# Side-chain swaps in a nanobody modelled against ribonuclease P protein component 2

The target was ribonuclease P protein component 2 from the DPANN group.

Target sequence: MNIKRKIKPLLPSLREKKRYIAFEIVSEGQIKDISAVSRQIKDNSLNFFGELGLANAGLMVVEDCWNRDAQRGIIRVNNKYMNHAKASLALISAIDGKEALVRSLGASGTLKKAKDKYMAA

Starting nanobody, numbered sequentially along its chain: QVQLQESGGGLVQPGGSLRLSCAASGFTVSSYTMSWVRQAPGEGREWVSSIMSRSGSPYYADSVKGRFTIARDNVKNTLYLLMDSLKSDDTAVYYCARLPNRPPDNSWGQGTQVTVSS

All structures and changes in binding were predicted by computer, and none was measured in the laboratory.

1. The first trial made the swaps R54→W in CDR2 and N106→G in CDR3, and computed binding fell sharply against the starting nanobody, which served as the reference until a variant surpassed it. R54 had only grazed target E28 and E99, as N106 had target L91. The variant could not be placed reliably on the target, and such faint original contacts did not explain so large a loss.

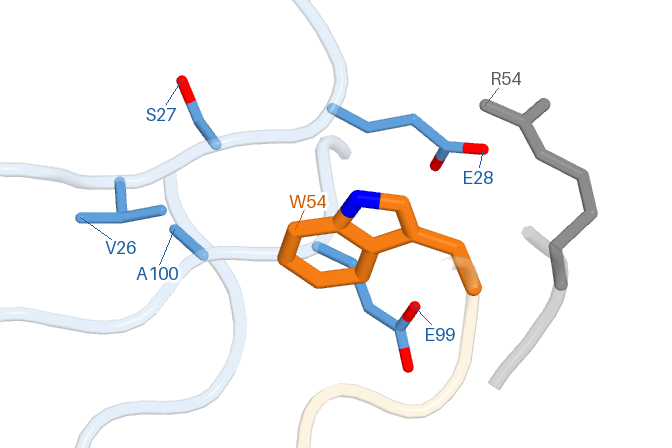
R54→W near target V26, S27, E28, E99 and A100, with the old side chain in gray, the new one in orange and target residues in blue. The close-ups each come from a single predicted structure, whose polar contacts are dashed; the text follows the consensus of the predictions, so the two can differ.

2. With S53→A in CDR2 and L99→F in CDR3, computed binding went far down. S53 had hydrogen-bonded to target E99 through both side chain and backbone, while binder L99 had rested against target L91 and made a backbone hydrogen bond to target S93. No dependable complex emerged. Alanine lacks the serine hydroxyl and phenylalanine needs more room than leucine, so either swap could have been responsible.

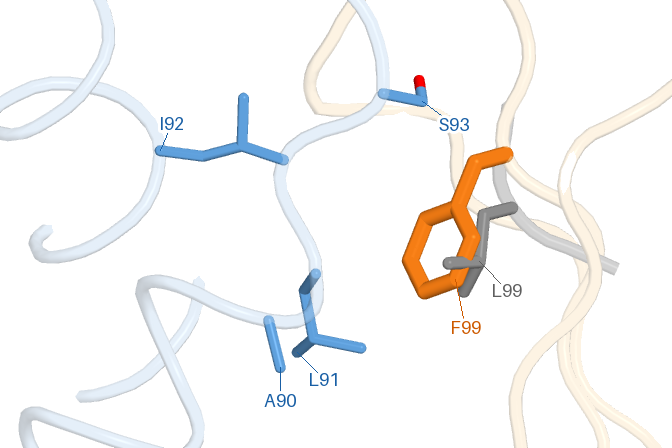
L99→F beside target A90, L91, I92 and S93.

3. The CDR2 swaps M52→W and Y59→F lowered computed binding steeply. M52 had lain across target E99, A100 and L101, and Y59 against target V26 and L101, together covering a largely nonpolar strand surface. The new arrangement was uncertain. A rigid indole may have fitted poorly where flexible methionine had sat, although the loss of the tyrosine hydroxyl could also have mattered.

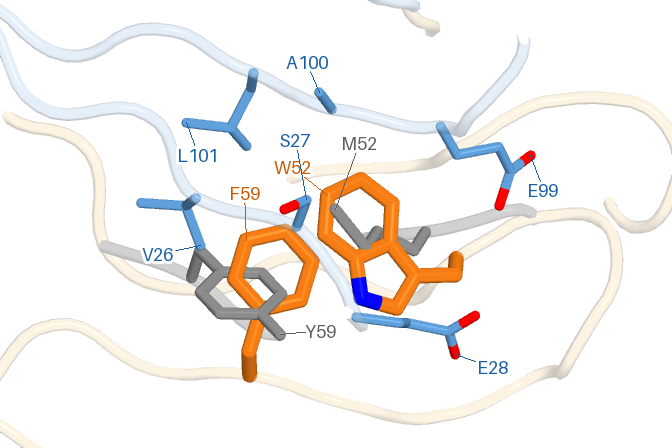
M52→W and Y59→F with target V26 to E28 and E99 to L101.

4. Two adjacent CDR3 prolines were replaced, P103→K and P104→A, and computed binding dropped by a wide margin. P103 had sat against N44 and N47 on a target helix, with P104 also meeting N47. The variant had no well-defined placement. Because proline restricts the backbone, removing both may have loosened the loop as well as altering its contact surface.

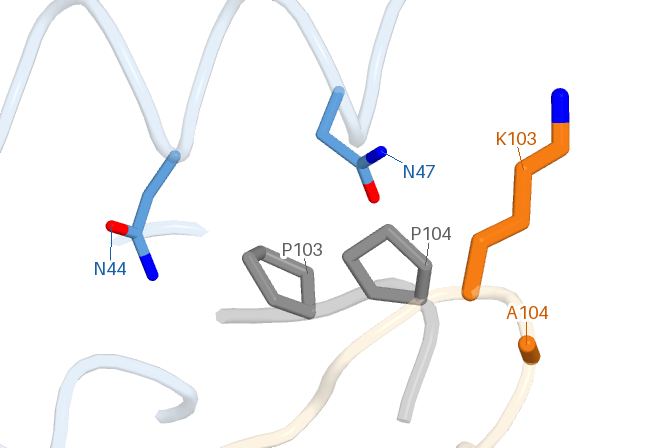
P103→K and P104→A near target N44 and N47, with the variant laid onto the reference pose.

5. The pair N101→H and P103→N, both in CDR3, sent computed binding far below the reference. Binder N101 had touched target A94, and P103 had met target N44 and N47. Both replacements could in principle form hydrogen bonds, but the prediction was too uncertain to show any. Loss of the P103 ring was a possible cause shared with the preceding trial.

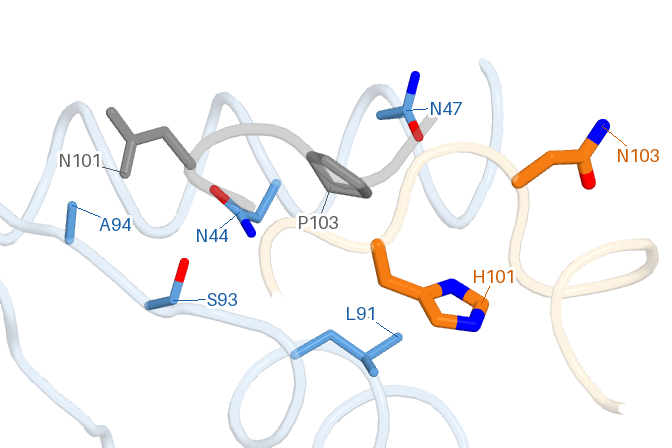
N101→H and P103→N, overlaid on the reference pose, with target N44, N47, L91, S93 and A94.

6. After R102→P and P104→R in CDR3, computed binding declined heavily. R102 had made no consistent contact with the target, whereas P104 had leaned on target N47. The swaps effectively moved a proline two places along the loop, which may have changed its shape, though no trustworthy structure was available to confirm this.

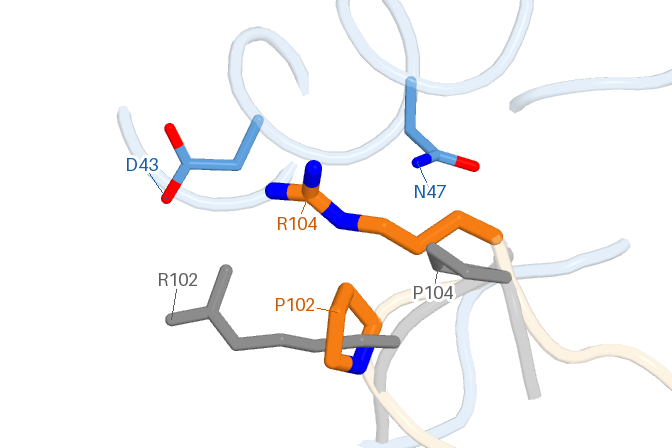
R102→P and P104→R near target D43 and N47, with the variant superposed on the reference pose.

7. Two arginines were exchanged, R54→N in CDR2 and R102→N in CDR3, and computed binding went down. Neither had been closely engaged, with R54 merely brushing target E28 and E99. Removing positive charge might have weakened a longer-range attraction to these glutamates, but the variant's position was unresolved and the direct contacts offered little explanation.

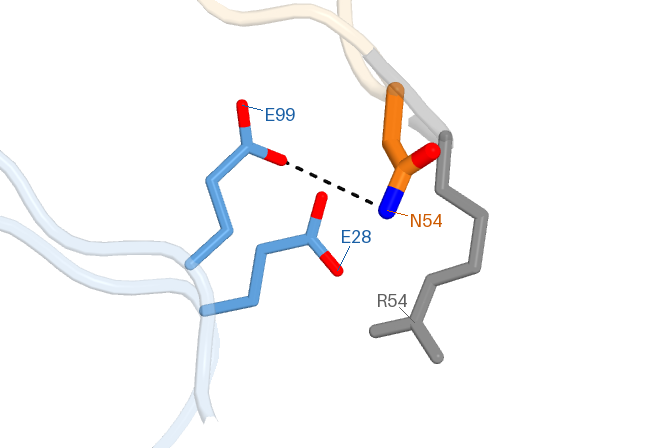
R54→N beside target E28 and E99.

8. Combining Y59→F in CDR2 with L99→M in CDR3 brought a large fall in computed binding. The original residues had covered nonpolar side chains, Y59 on target V26 and L101, and L99 on target L91. Both swaps were chemically conservative, yet the complex could no longer be modelled with confidence. This suggested that hydrophobicity alone was insufficient, and that the tyrosine hydroxyl, the leucine shape or both mattered.

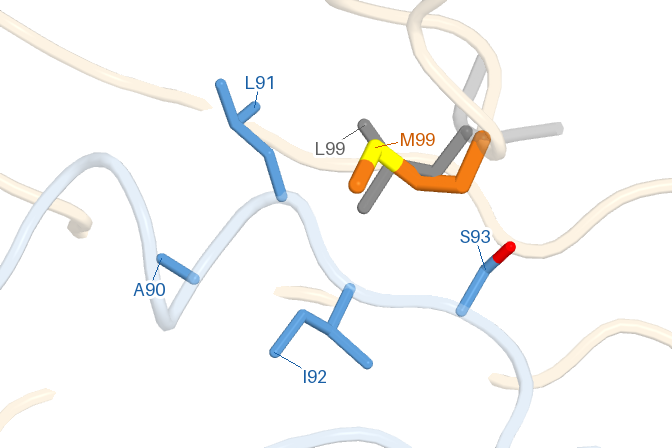
L99→M with target residues A90 to S93.

9. Phenylalanine was introduced in both CDR2 and CDR3, as M52→F and L99→F, and computed binding decreased. M52 had contacted target E99 to L101, and binder L99 had contacted target L91 and S93, but the new rings could not be located reliably. The loss was smaller than in trial 2, which also contained L99→F, so in that background M52→F appeared less costly than S53→A.

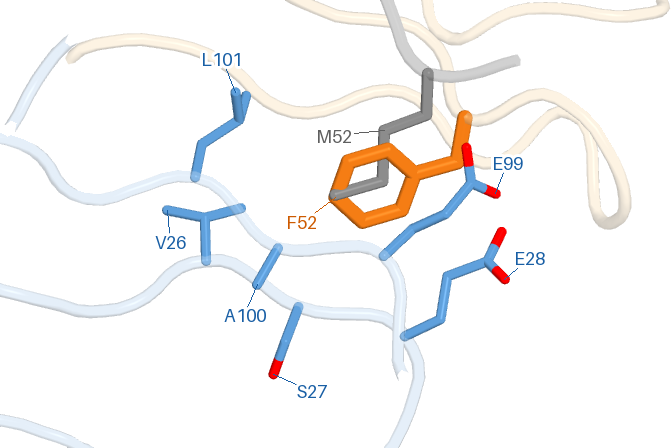
M52→F among target V26 to E28 and E99 to L101.

10. The CDR3 swaps P100→G and P104→E raised computed binding sharply, and both were carried into a new reference. G100 kept the backbone hydrogen bond to target S93, while E104 only skimmed target N47, on which the proline had rested. Elsewhere, binder R54 gained a salt bridge to target E28, and binder N101 a backbone hydrogen bond to target Q40. Binder S50 and W108 lost their contacts with target L101 and L91, respectively. A more flexible loop may have let the nanobody settle differently, although the effects of the two swaps could not be separated.

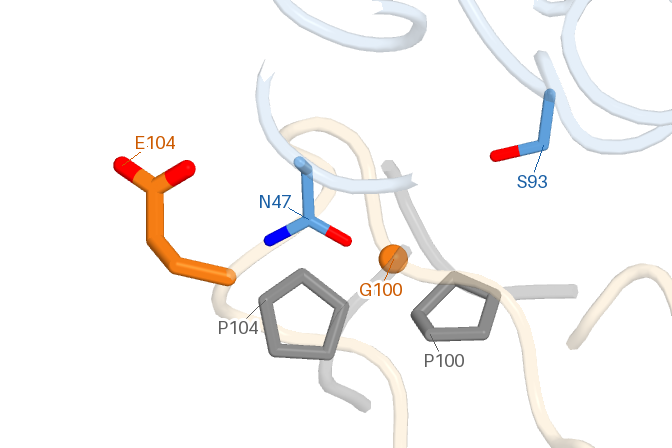
P100→G and P104→E with target N47 and S93.

11. When M52→F in CDR2 and N101→P in CDR3 were made in this reference, computed binding went down, and the variant was set aside. F52 retained the contacts with target E99, A100 and L101 and also reached target V26. Binder P101 preserved the backbone hydrogen bond to target Q40 but lost the asparagine's contact with target A94. Wider contact at position 52 was therefore no guarantee of a better prediction.

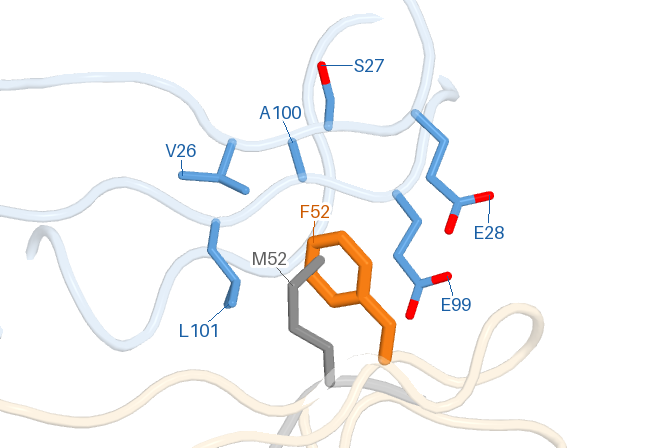
M52→F near target V26, S27, E28, E99, A100 and L101.

12. With T33→H in CDR1 and N101→P in CDR3, computed binding went up, and this variant became the reference. In the previous reference T33 had only lain against target S93. H33 kept that contact, extended to target L101 and hydrogen-bonded to target E99, while binder M52 gained contact with target V26. P101 behaved as in trial 11. Histidine, a flat ring with polar nitrogens, plausibly suited a site where a leucine adjoined a glutamate. It was a better partner for N101→P than M52→F had been, but the proline's own contribution remained unknown.

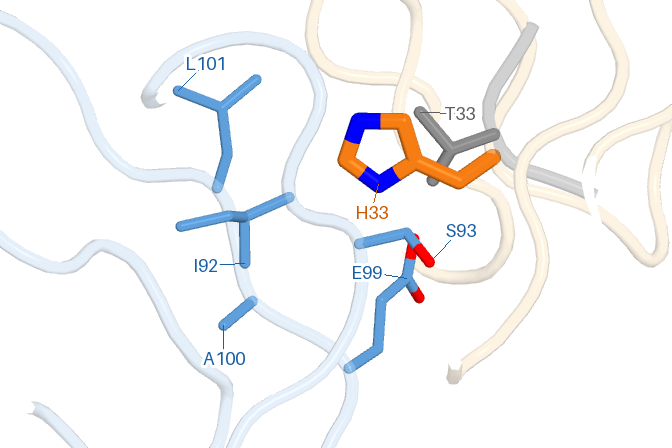
T33→H with target I92, S93, E99, A100 and L101.

13. The swaps Y59→R in CDR2 and E104→D in CDR3 cut computed binding severely. Y59 had contacted target V26, L101 and R103. The new arginine lost V26 and brought its positive charge close to that of target R103. Binder H33 also lost its hydrogen bond to target E99, and M52 its contact with target V26. D104 did gain a hydrogen bond to target N47, but charge repulsion and poorer coverage of the strands probably outweighed it.

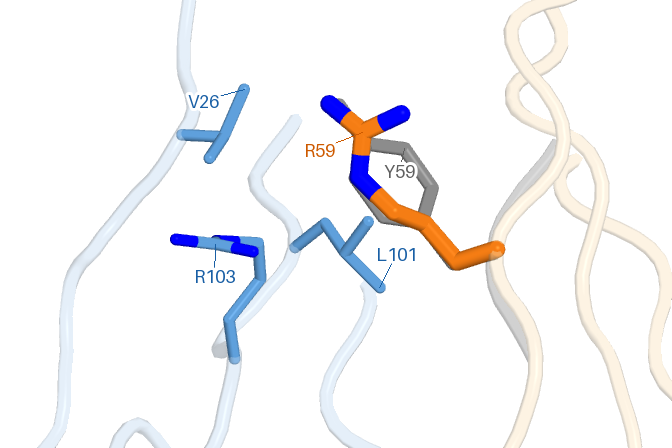
Y59→R beside target V26, L101 and R103.

14. Charged residues were introduced by S53→R in CDR2 and P103→D in CDR3, and computed binding went far down. The first swap removed the small hydroxyl side chain that had bonded to target E99, and the second removed the ring lying on target N44 and N47. Arginine might have been expected to pair with the glutamate, but no reliable arrangement was found. Its bulk, or an aspartate near target D43, may have been unfavorable.

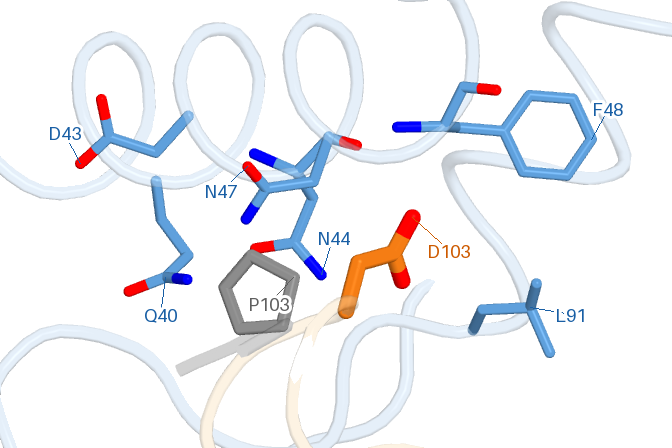
P103→D with target Q40, D43, N44, N47, F48 and L91.

15. Pairing M52→Y in CDR2 with P103→V in CDR3 produced a steep drop in computed binding. M52 had spanned target V26 and E99 to L101, and P103 had remained on target N44 and N47. The new contacts could not be established. Tyrosine may have been too rigid for the methionine site, while valine, though close to proline in size, could not constrain the backbone in the same way.

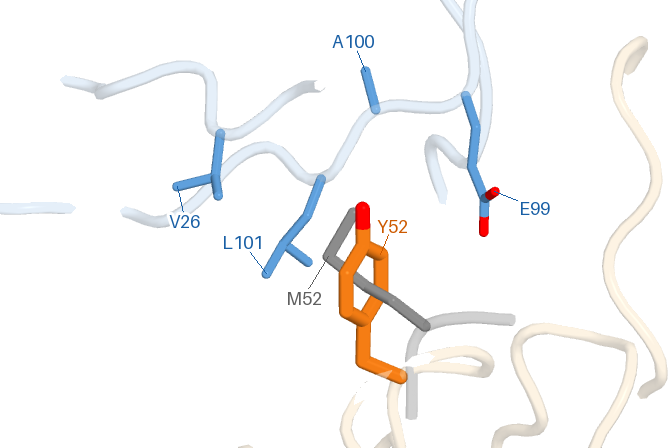
M52→Y beside target V26, E99, A100 and L101.

16. Following M52→I in CDR2 and L99→R in CDR3, computed binding was much lower. In the reference, M52 had covered target V26 and E99 to L101, and binder L99 had pressed against target L91 and S93. The variant's placement was doubtful. Possible causes were a charge next to nonpolar target L91 and the shorter, branched shape of isoleucine.

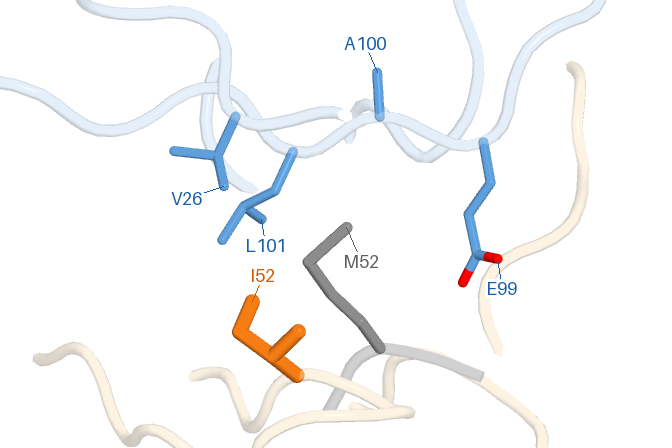
M52→I with target V26 and E99 to L101.

17. The CDR3 swaps L99→G and P103→Q reduced computed binding greatly. Q103 stayed against target N44 and N47, adding a hydrogen bond to the former and a backbone hydrogen bond to the latter. G99, however, lost target L91 and hardly reached target S93, and binder M52 parted from target V26. The added polar bonds apparently could not make up for the missing leucine side chain, the greater freedom of the loop, or both.

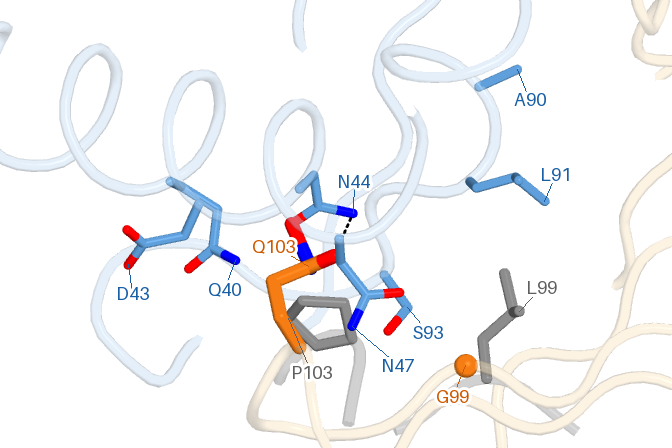
L99→G and P103→Q with target Q40, D43, N44, N47, A90, L91 and S93.

18. With M52→H in CDR2 and L99→I in CDR3, computed binding fell a long way. Histidine put a polar ring where methionine had met target V26, A100 and L101, and isoleucine shifted the branch point of the side chain that had met target L91 and S93. Either could have spoiled a close fit, but the modelled complex was too uncertain to say which.

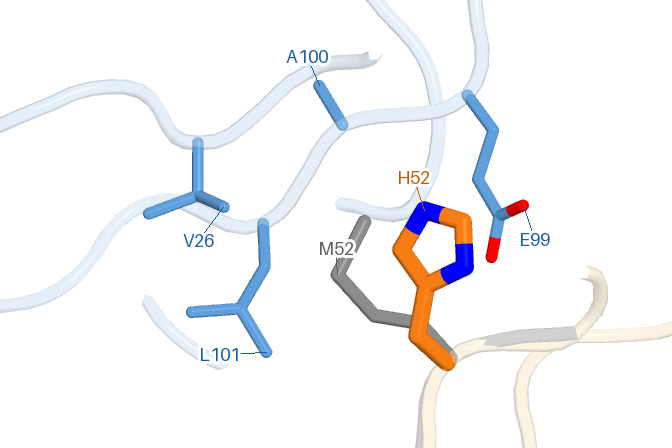
M52→H near target V26, E99, A100 and L101, with the variant laid onto the reference pose.

19. The swaps R54→Y in CDR2 and G100→A in CDR3 increased computed binding, and both were retained. Y54 gave up the salt bridge to target E28 but lay against target S27, E28 and E99. It hydrogen-bonded to the backbone of S27 and made a backbone hydrogen bond to E99. Binder A100 kept the backbone bond to target S93, P101 gained contact with target A94, and S53 lost its side-chain bond to target E99. Tyrosine seemed to suit this polar edge by offering both a broad ring and a hydroxyl, although alanine may also have helped by steadying the loop.

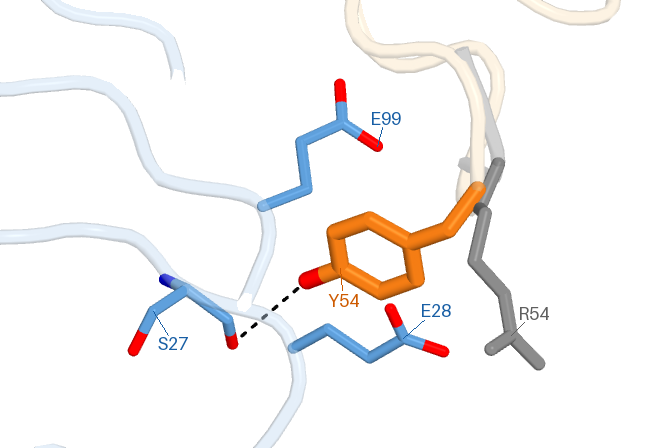
R54→Y beside target S27, E28 and E99.

The variant from trial 19 was the best overall, with computed binding far above that of the start and a confidently predicted interface. It differed from the start by T33→H, R54→Y, P100→A, N101→P and P104→E.

Final sequence: QVQLQESGGGLVQPGGSLRLSCAASGFTVSSYHMSWVRQAPGEGREWVSSIMSYSGSPYYADSVKGRFTIARDNVKNTLYLLMDSLKSDDTAVYYCARLAPRPEDNSWGQGTQVTVSS

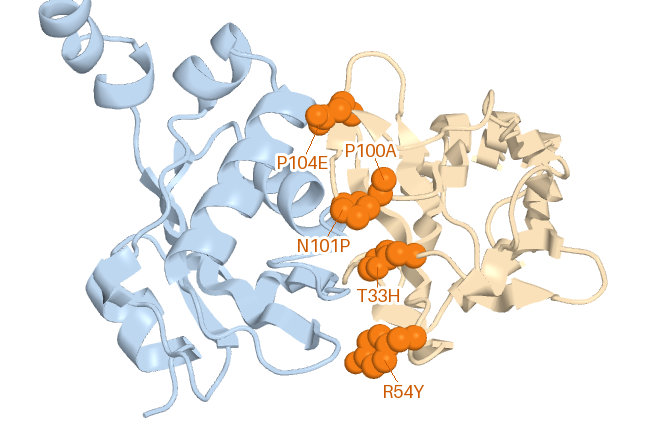
The whole final complex, with the target in pale blue, the nanobody in pale orange and the side chains that differ from the start as orange spheres.

Because the swaps came in pairs, preferences at single positions remained inferences. On the target surface formed by V26 to E28 and E99 to L101, the predictions favored a flexible, nonpolar methionine at binder position 52 and a tyrosine at 59. They also favored rings capable of hydrogen bonding at 33 and 54, with a small serine at 53, all directed toward target E99.

In CDR3, the predictions favored leucine at 99 against target L91 and S93, and glycine or alanine at 100 with a backbone bond to S93. Proline at 101 was compatible with a backbone bond to target Q40, proline at 103 covered target N44 and N47, and glutamate was accepted at 104. The framework completed the modelled interface, with binder V37 on target L91, W47 on target A87 and A90, and R45 on target F48.

Every variant that replaced binder M52, S53, Y59, L99 or P103 had lower computed binding, even when the chemistry was conservative or new hydrogen bonds formed. The predictions thus favored keeping these residues, avoiding a positive charge at position 59 beside target R103, and varying the neighboring positions instead.